The target is a TlpA family protein disulfide reductase from Flavobacterium.

Target sequence: MFINFWATWCPPCIAEMPSFQNLYANYQDKIIFLFVTTDSFEKANTFMNKENLTLPVYQSITNPPLEMESSTIPATFLIDKQGNIVLAKIGTANWNSDSFRGKLDQLLKK

Starting antibody Fv, with VH and VL each numbered sequentially: VH: QVQLVQSGAEVKKPGSSVKVSCKASGGTFSNYEVSWVRQAPGQGLEWMGGIIPSFDLVNYAQKFQGRVTITADESSAYMELSSLRSEDTAVYYCATQDLYLLIVGFQYWGQGTLVTVSS VL: DIQMTQSPSTLSASVGDRVTITCRASQNIYNSLAWYQQKPGKAPNLLIYKASSLYTGVPSRFSGSGSGTEFTLTISSLQPDDLATYYCQQSYDYNTFGQGTKVEVK

Backbone model:
């Protein structure tokens, strides 16, 4: 399970969105992706349409679990089937790099 | 193998609200996304929104944004639709997707709840 | 928003016929497509997920094909129990159902 915390007012979040779109297209049938925002659905969906992104968005009703709390966005977590955080990244990354996809493929084999 | 049992049929007046429940029998929603799908008489299926109870995450179809509220606990999910109109007359289903088996589709469906909106 | 268009809206066929239903997406949904069967007064049943994967307990006469924007559900030899309405559903960007295809006896 892949969880990304973002907002429309966060330039580093926006900068990584194209790499997430590519990752989602290749892995959406292998991993659950949760793109979580504090923005209203109207703002988030308007942003996605404007940027030609097709990423489904969730809003958090309550604060996330303590293990996933971050005062800084973007924040991204990879969670295994037992609920363990196996990757945590604060800040922008290239989520569609060969290096990251190779690591992800190894984790999916377990 | 979760069985979904929904609350009974309701008759409502225009302008009122309805809250439909969906209970997991013999299990919990801890590994599921719960969606709400409606079907007007003689019409097709329409997704309204969903909730992931273990993370308290929701999303809504744009058409229902502002009128629908979806909530849940470990074993029950709820959908509340406000400002009812005659066009909201439909059967309302809850349906689940397993978050970890990656069956991309709604595996388990409740029996449906008929909501009739008439003056 | 991703639009899903099914054709035909109604299909008449005889028992034993090969039946084909198509579903078209307004943009690339890759393989994020499911097929459902619904009989009157009952909830839908999942038939196919990920465009071509047969769900547990579904008869092998059902098959799905396609990717991207065009998808097909095939019933290789129609049985009386297969008379129903069929829906496709994309799950790439939220969820959208096609308008349905009613299969009737000729």
């Amino acid at each position: 399970m892949f969880i990304n915390f973002w907002a429309t007012w966060c330039p580093p979040c926006i900068a990584e969105m194209p790499s997430f779109q590519n990752l989602y297209a290749n892995y959406q049938d292998k991993i659950i992706f949760l793109f979580v925002t504090t923005d209203s659905f109207e703002k988030a969906n308007t942003f996605m349409n404007k940027e030609n992104l097709t990423l489904p968005v969730y809003q958090s009703i309550t604060n996330p679990p303590l293990e996933m709390e971050s005062s800084t966005i973007p924040a991204t977590f990879l969670i295994d089937k037992q609920g363990n955080i196996v990757l945590a990244k604060i800040g922008t990354a290239n989520w569609n790099s060969d290096s990251f996809r190779g690591k992800l493929d190894q984790l999916l084999k377990k | 193998q979760v069985q979904l049992v929904q609350s009974g049929a309701e008759v409502k007046k225009p302008g009122s609200s309805v809250k439909v429940s969906c209970k997991a029998s013999g299990g919990t929603f801890s590994n599921y996304e719960v969606s709400w799908v409606r079907q007007a008489p003689g019409q097709g299926l329409e997704w309204m929104g969903g909730i992931i109870p273990s993370f308290d995450l929701v999303n809504y179809a744009q058409k229902f944004q502002g009128r629908v509220t979806i909530t849940a606990d470990e074993s029950s999910a709820y959908m509340e639709l406000s400002s009812l109109r005659s066009e909201d007359t439909a059967v309302y289903y809850c349906a689940t997707q397993d978050l970890y088996l990656l069956i991309v589709g709604f595996q388990y469906w409740g029996q449906g709840t008929l909501v009739t909106v008439s003056s | 928003d991703i639009q899903m268009t099914q054709s035909p809206s109604t299909l008449s066929a005889s028992v034993g016929d090969r039946v084909t239903i198509t579903c078209r997406a307004s943009q690339n949904i890759y393989n994020s497509l499911a097929w459902y069967q619904q009989k009157p007064g009952k909830a839908p049943n999942l038939l196919i997920y990920k465009a071509s994967s047969l769900y547990t307990g579904v008869p092998s006469r059902f098959s799905g094909s396609g990717s991207g924007t065009e998808f097909t559900l095939t019933i290789s030899s129609l049985q009386p129990d297969d008379l129903a309405t069929y829906y496709c559903q994309q799950s790439y960007d939220y969820n959208t159902f096609g308008q349905g295809t009613k299969v009737e006896v000729k």

Nothing here has been tested at the bench: all structures and effects on binding are model predictions.

The first design carries VL D93G, in CDR-L3, and predicted affinity is essentially unchanged. The aspartate rests against target T54, whereas glycine hardly reaches it, suggesting that this contact contributes little. The starting design remains the reference.

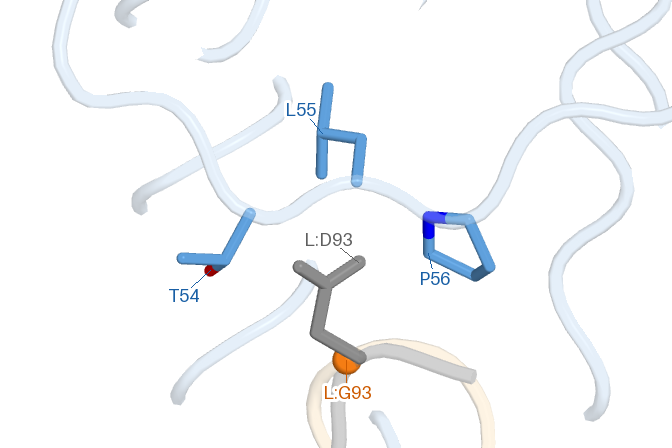
VL D93G near target T54, L55 and P56, with the old side chain gray, the new one orange and target residues blue. In every panel, a dashed line is a polar contact in that particular model; the text goes by what most predictions agree on, which may be fewer bonds.

At the same position, VL D93Y is predicted to boost binding. Tyrosine extends the contact from target T54 to L55 and P56, while neighbouring VL Y94 trades packing on target V57 for N45. The broad ring probably covers nonpolar surface that neither aspartate nor glycine can. This design becomes the reference.

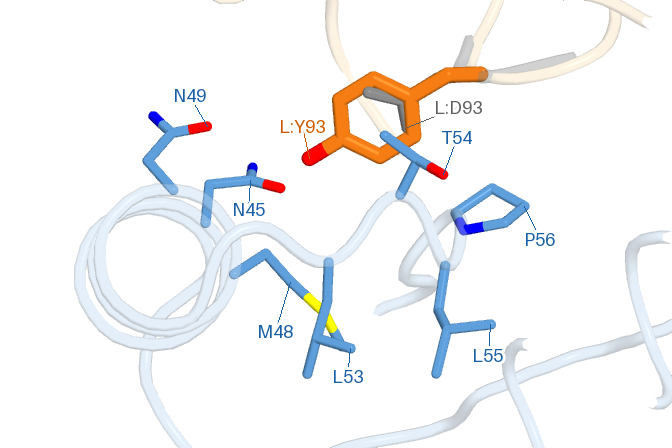
VL D93Y with target N45, M48, N49 and L53 through P56.

With VH F55D, in CDR-H2, predicted affinity decreases sharply. The phenylalanine lies against target M1, I3 and M68, all hydrophobic. The variant yields no reliable bound structure, so its contacts are unknown, but burying a charge in that patch would likely be costly. VH F55 stays.

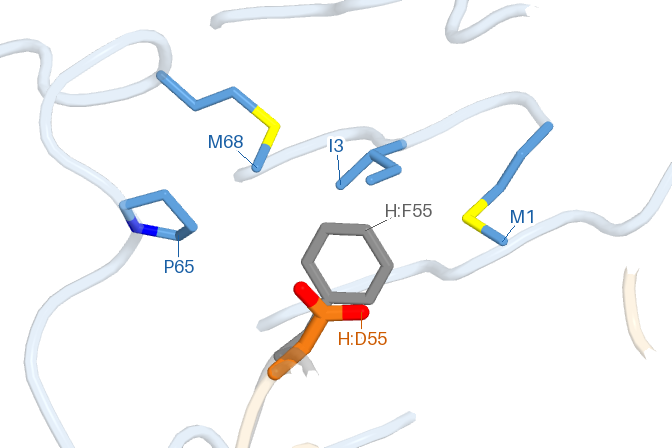
VH F55D, overlaid on the reference pose, with target M1, I3, P65 and M68.

Next comes VH D56G, also in CDR-H2, and predicted affinity increases. The aspartate packs against target I61 and T62 and hydrogen-bonds to T62; glycine retains only the backbone hydrogen bond to I61. Elsewhere, VH N59 gains a hydrogen bond to the backbone of target V57, VL Y93 bonds to target N45 and N49, and VH Y100 leaves target K81. Perhaps the carboxylate costs more to desolvate than its contacts repay. The mutation joins the reference.

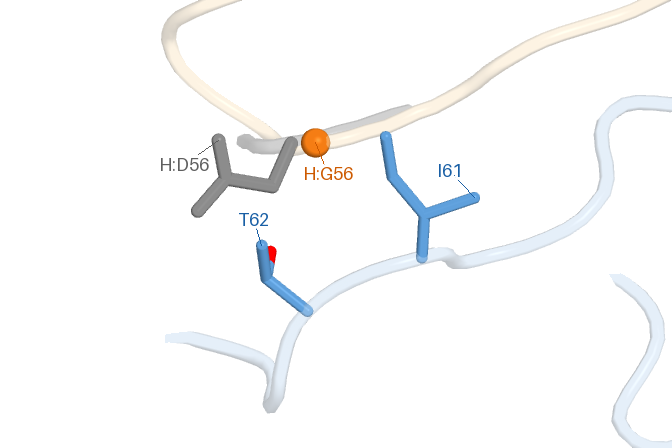
VH D56G beside target I61 and T62.

Combining VH E33L in CDR-H1 with VH Y100W in CDR-H3 gives higher predicted affinity. Leucine gives up the glutamate's hydrogen bond to target Y58 and scarcely meets that ring. Tryptophan keeps the tyrosine's contact with target M1 and adds I79, D80 and K81, while VH L101 replaces VH L102 against target K30, I31 and I32. Wider coverage by the indole could help, as could removing a charge, but the effects cannot be separated. Both mutations are carried forward.

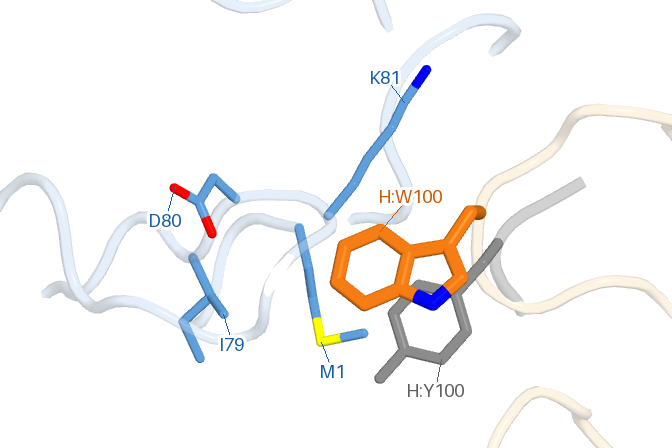
VH Y100W with target M1, I79, D80 and K81.

VL S32Y, in CDR-L1, is predicted to diminish binding. Serine hydrogen-bonds to target Q28; tyrosine instead packs against Q28 and D29 and bonds to the backbone of A25. Meanwhile, VH L101 loses its hold on target K30 through I32. The bulky ring may win local contacts at the expense of the surrounding fit, and the reference keeps its serine.

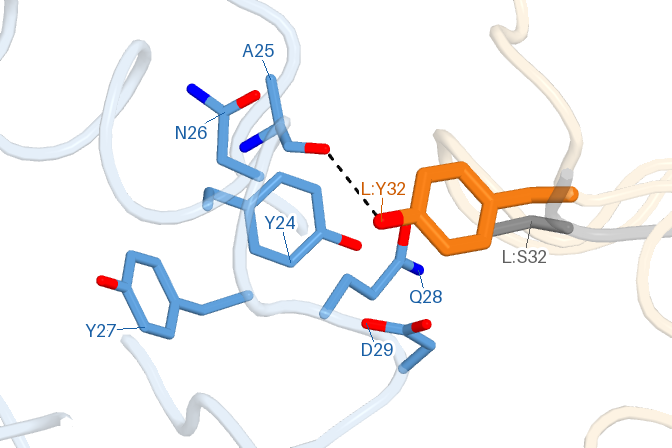
VL S32Y alongside target Y24 through D29.

Predicted affinity holds about level with VH I51Y, in CDR-H2. Isoleucine only grazes target I61, and tyrosine packs against it. An added contact evidently need not bring a net gain, and the mutation is not kept.

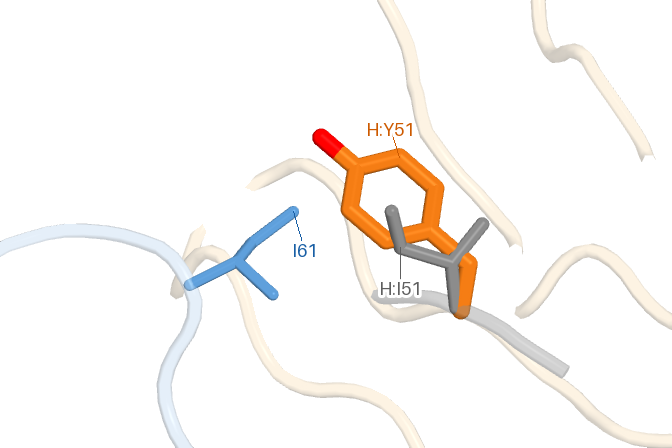
VH I51Y next to target I61.

VH F55L likewise leaves predicted affinity much as it was. In the reference, phenylalanine reaches target M1, I3, M68 and I79, whereas leucine packs only on M1. Set beside the aspartate result, this suggests that nonpolar character matters more here than an aromatic ring. The reference is unchanged.

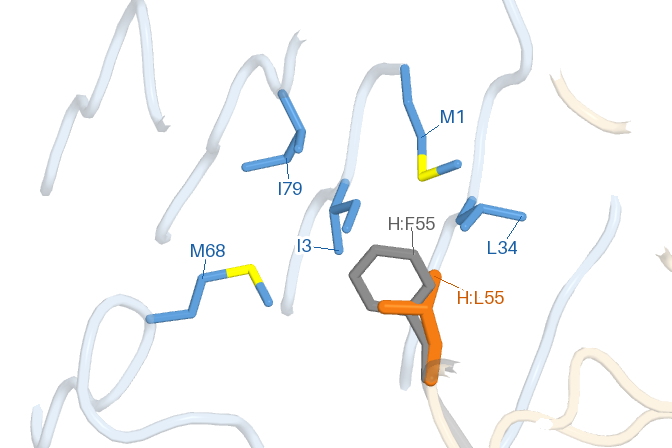
VH F55L with target M1, I3, L34, M68 and I79.

For VH L57P in CDR-H2 together with VL Y94L in CDR-L3, predicted affinity is lower. VH L57 spans target L34, V36, Y58 and S60; proline retains only V36 and Y58, and the bond between VH G56 and target I61 disappears. VL Y94 packs on target N45 and P56 and hydrogen-bonds to N45 and the V57 backbone, all of which leucine exchanges for contact with F41. Either mutation could be responsible, and neither is kept.

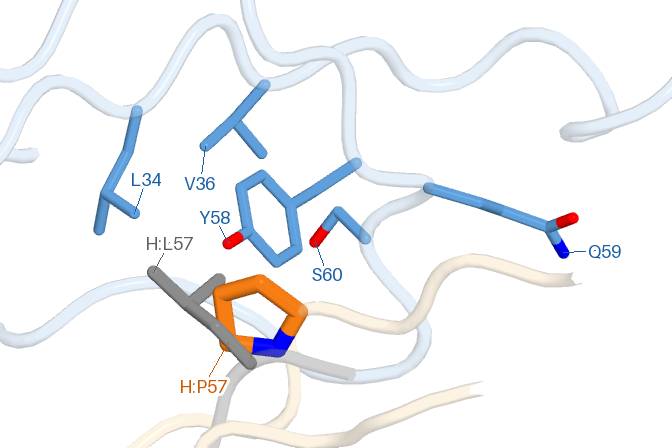
VH L57P with target L34, V36 and Y58 through S60.

VH G56F makes no appreciable difference to predicted affinity. Phenylalanine preserves the backbone bond to target I61 and adds packing on I61 and T62. Since a large residue fits, the earlier gain probably owes more to removing aspartate than to glycine's size or flexibility. Glycine stays in the reference.

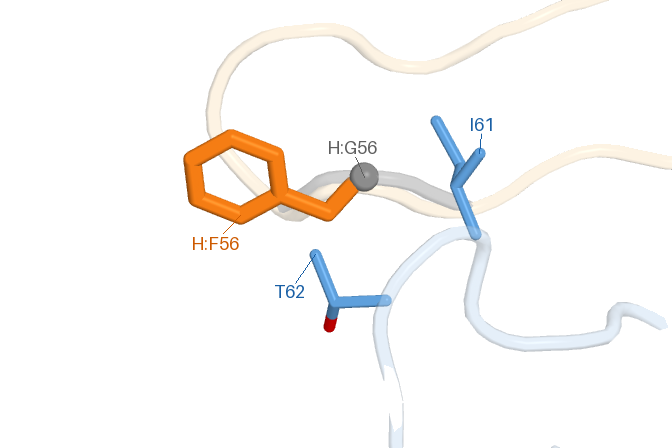
VH G56F beside target I61 and T62.

On its own, VL Y94D is predicted to diminish binding greatly. Aspartate makes no stable contact with the target, forfeiting the tyrosine's interactions with N45, P56 and V57. VH N59 also loses its bond to the target V57 backbone. A short, charged side chain seems unable to replace a ring that both packs and carries a hydroxyl out to its partners. The mutation is discarded.

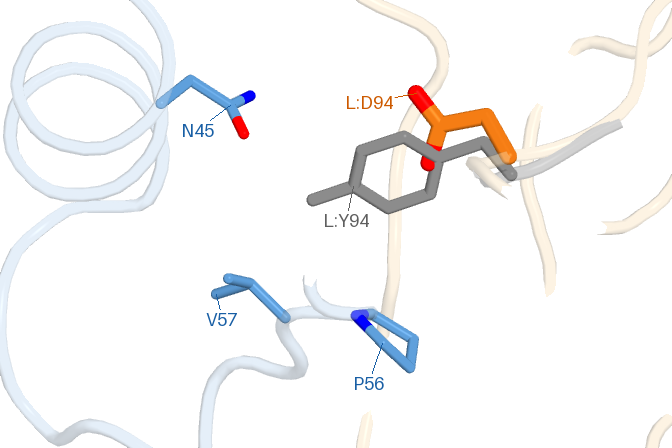
VL Y94D with target N45, P56 and V57.

Predicted affinity decreases when VL S32K is paired with VL Y94K. VL K32 packs on target Q28 and bonds to its backbone, replacing the serine's hydrogen bond. VL K94 still bonds to target N45 and reaches F41, but lacks the tyrosine's contacts with P56 and V57. Both positions have already proved sensitive in the predictions, so either lysine may be the cause. The reference stands.

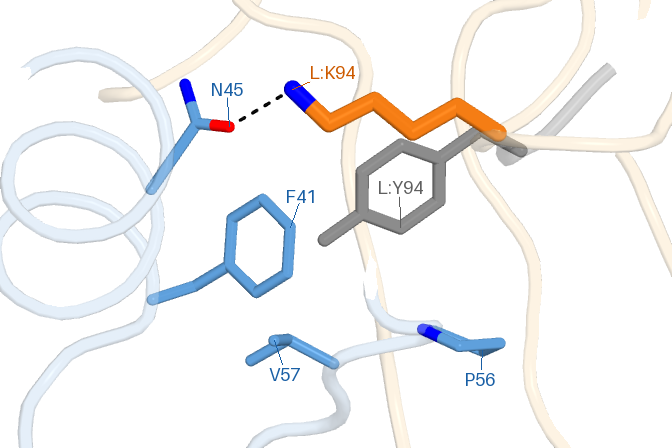
VL Y94K with target F41, N45, P56 and V57.

With VH G56A, predicted affinity is about the same. Alanine makes the same backbone bond to target I61 as glycine, supporting the view that this position works through its main chain. The mutation is not adopted.

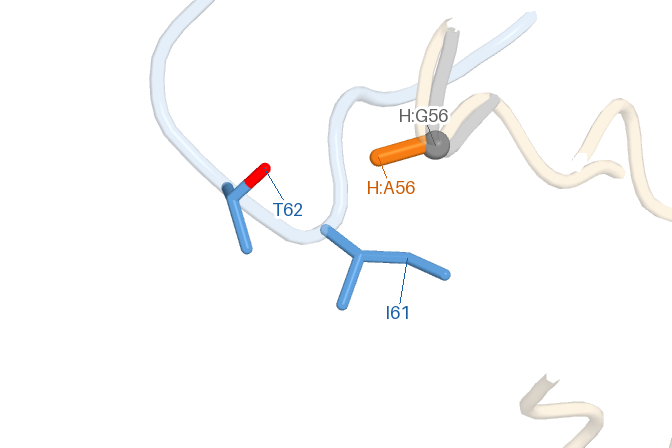
VH G56A beside target I61 and T62.

A design with VH L57Q and VL Y94H has far lower predicted affinity. Glutamine keeps the leucine's contacts with target L34, V36, Y58 and S60 and adds a hydrogen bond to S60, but it sets a polar amide on a largely hydrophobic surface. Histidine merely brushes target N45, losing the tyrosine's packing and hydrogen bonds. Both changes are plausible liabilities, with unknown shares in the loss, and both are dropped.

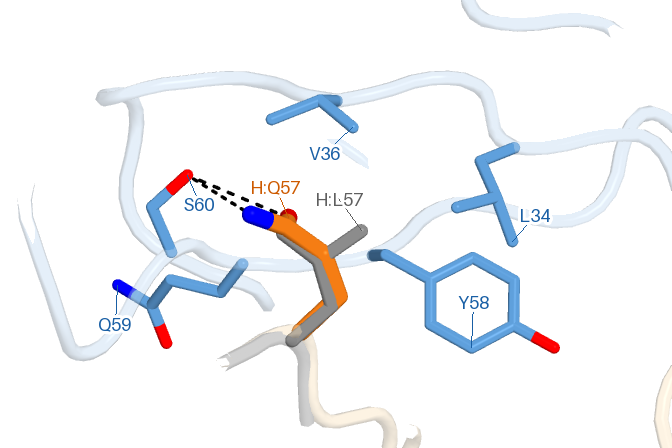
VH L57Q with target L34, V36 and Y58 through S60.

VL Y92H, in CDR-L3, is predicted to leave binding roughly unchanged. Like tyrosine, histidine packs on target Y24, Q28 and T54, bonds to T54 and uses its backbone to bond to Y24. It trades a hydrogen bond to Q21 for one to Q28, so either polar ring appears to serve. The reference retains tyrosine.

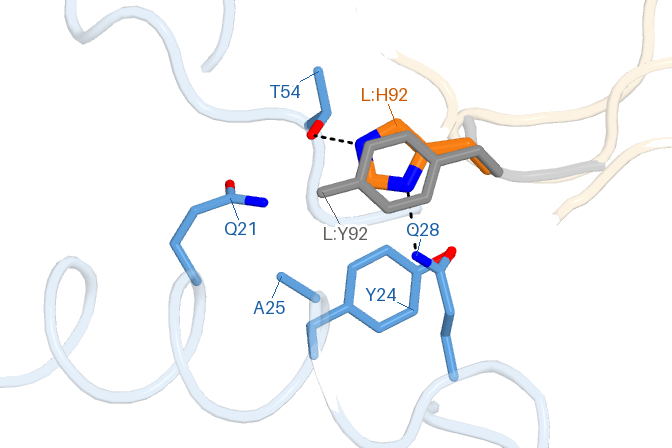
VL Y92H with target Q21, Y24, A25, Q28 and T54.

Pairing VH L101W in CDR-H3 with VL Y30I in CDR-L1 also produces little change in predicted affinity. Tryptophan gives up the leucine's packing on target K30 through I32, only skimming I32, and isoleucine largely loses the tyrosine's contact with target A25. VL N31 gains a hydrogen bond to target Q28. The contacts do not readily explain this tolerance, which cautions against blaming earlier declines on the displacement of VH L101 alone. Neither mutation is kept.

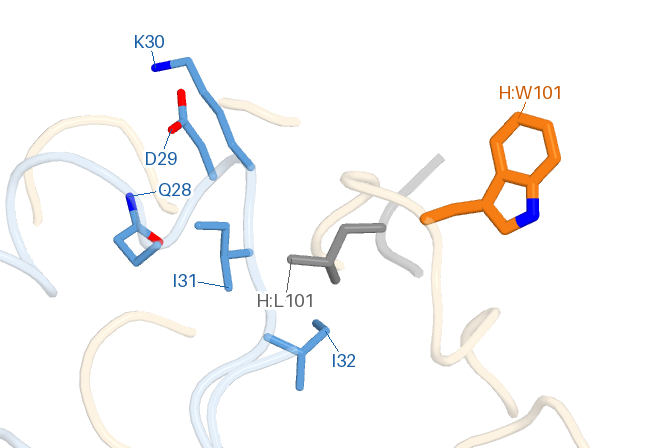
VH L101W alongside target Q28 through I32.

The best design overall therefore carries VH E33L, D56G and Y100W with VL D93Y. Its modelled interface is confident, and its predicted affinity is far higher than that of the starting design.

Final sequence: VH: QVQLVQSGAEVKKPGSSVKVSCKASGGTFSNYLVSWVRQAPGQGLEWMGGIIPSFGLVNYAQKFQGRVTITADESSAYMELSSLRSEDTAVYYCATQDLWLLIVGFQYWGQGTLVTVSS VL: DIQMTQSPSTLSASVGDRVTITCRASQNIYNSLAWYQQKPGKAPNLLIYKASSLYTGVPSRFSGSGSGTEFTLTISSLQPDDLATYYCQQSYYYNTFGQGTKVEVK

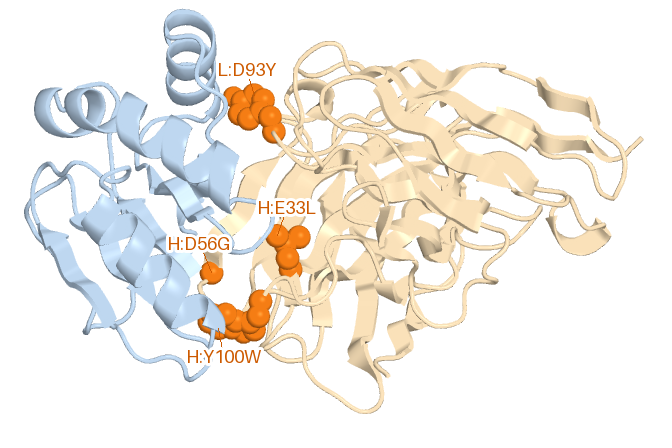
The final complex, with the target pale blue, the binder pale orange and side chains that differ from the start as orange spheres.

For this target, the predictions favor an interface carried largely by CDR-H2 and CDR-L3. VH 55 needs a hydrophobic side chain, phenylalanine or leucine, at the patch around target M1. Leucine at VH 57 suits target L34, V36 and Y58, although its replacements appear only in paired mutations. VH 56 supplies a backbone bond to target I61 and accepts glycine, alanine or phenylalanine. Tyrosine is favored at VL 93, over target T54 through P56, and at VL 94, where it engages N45, P56 and V57; VL 92 takes tyrosine or histidine. VH W100, against target M1 and I79 through K81, is favored in combination with VH L33.

The predictions argue against aspartate at VH 55, VH 56 and especially as a replacement for tyrosine at VL 94, and against bulk at VL 32, where a small serine bonds to target Q28. Extra contacts alone are not expected to improve binding unless the side chain suits its patch and leaves the surrounding fit intact.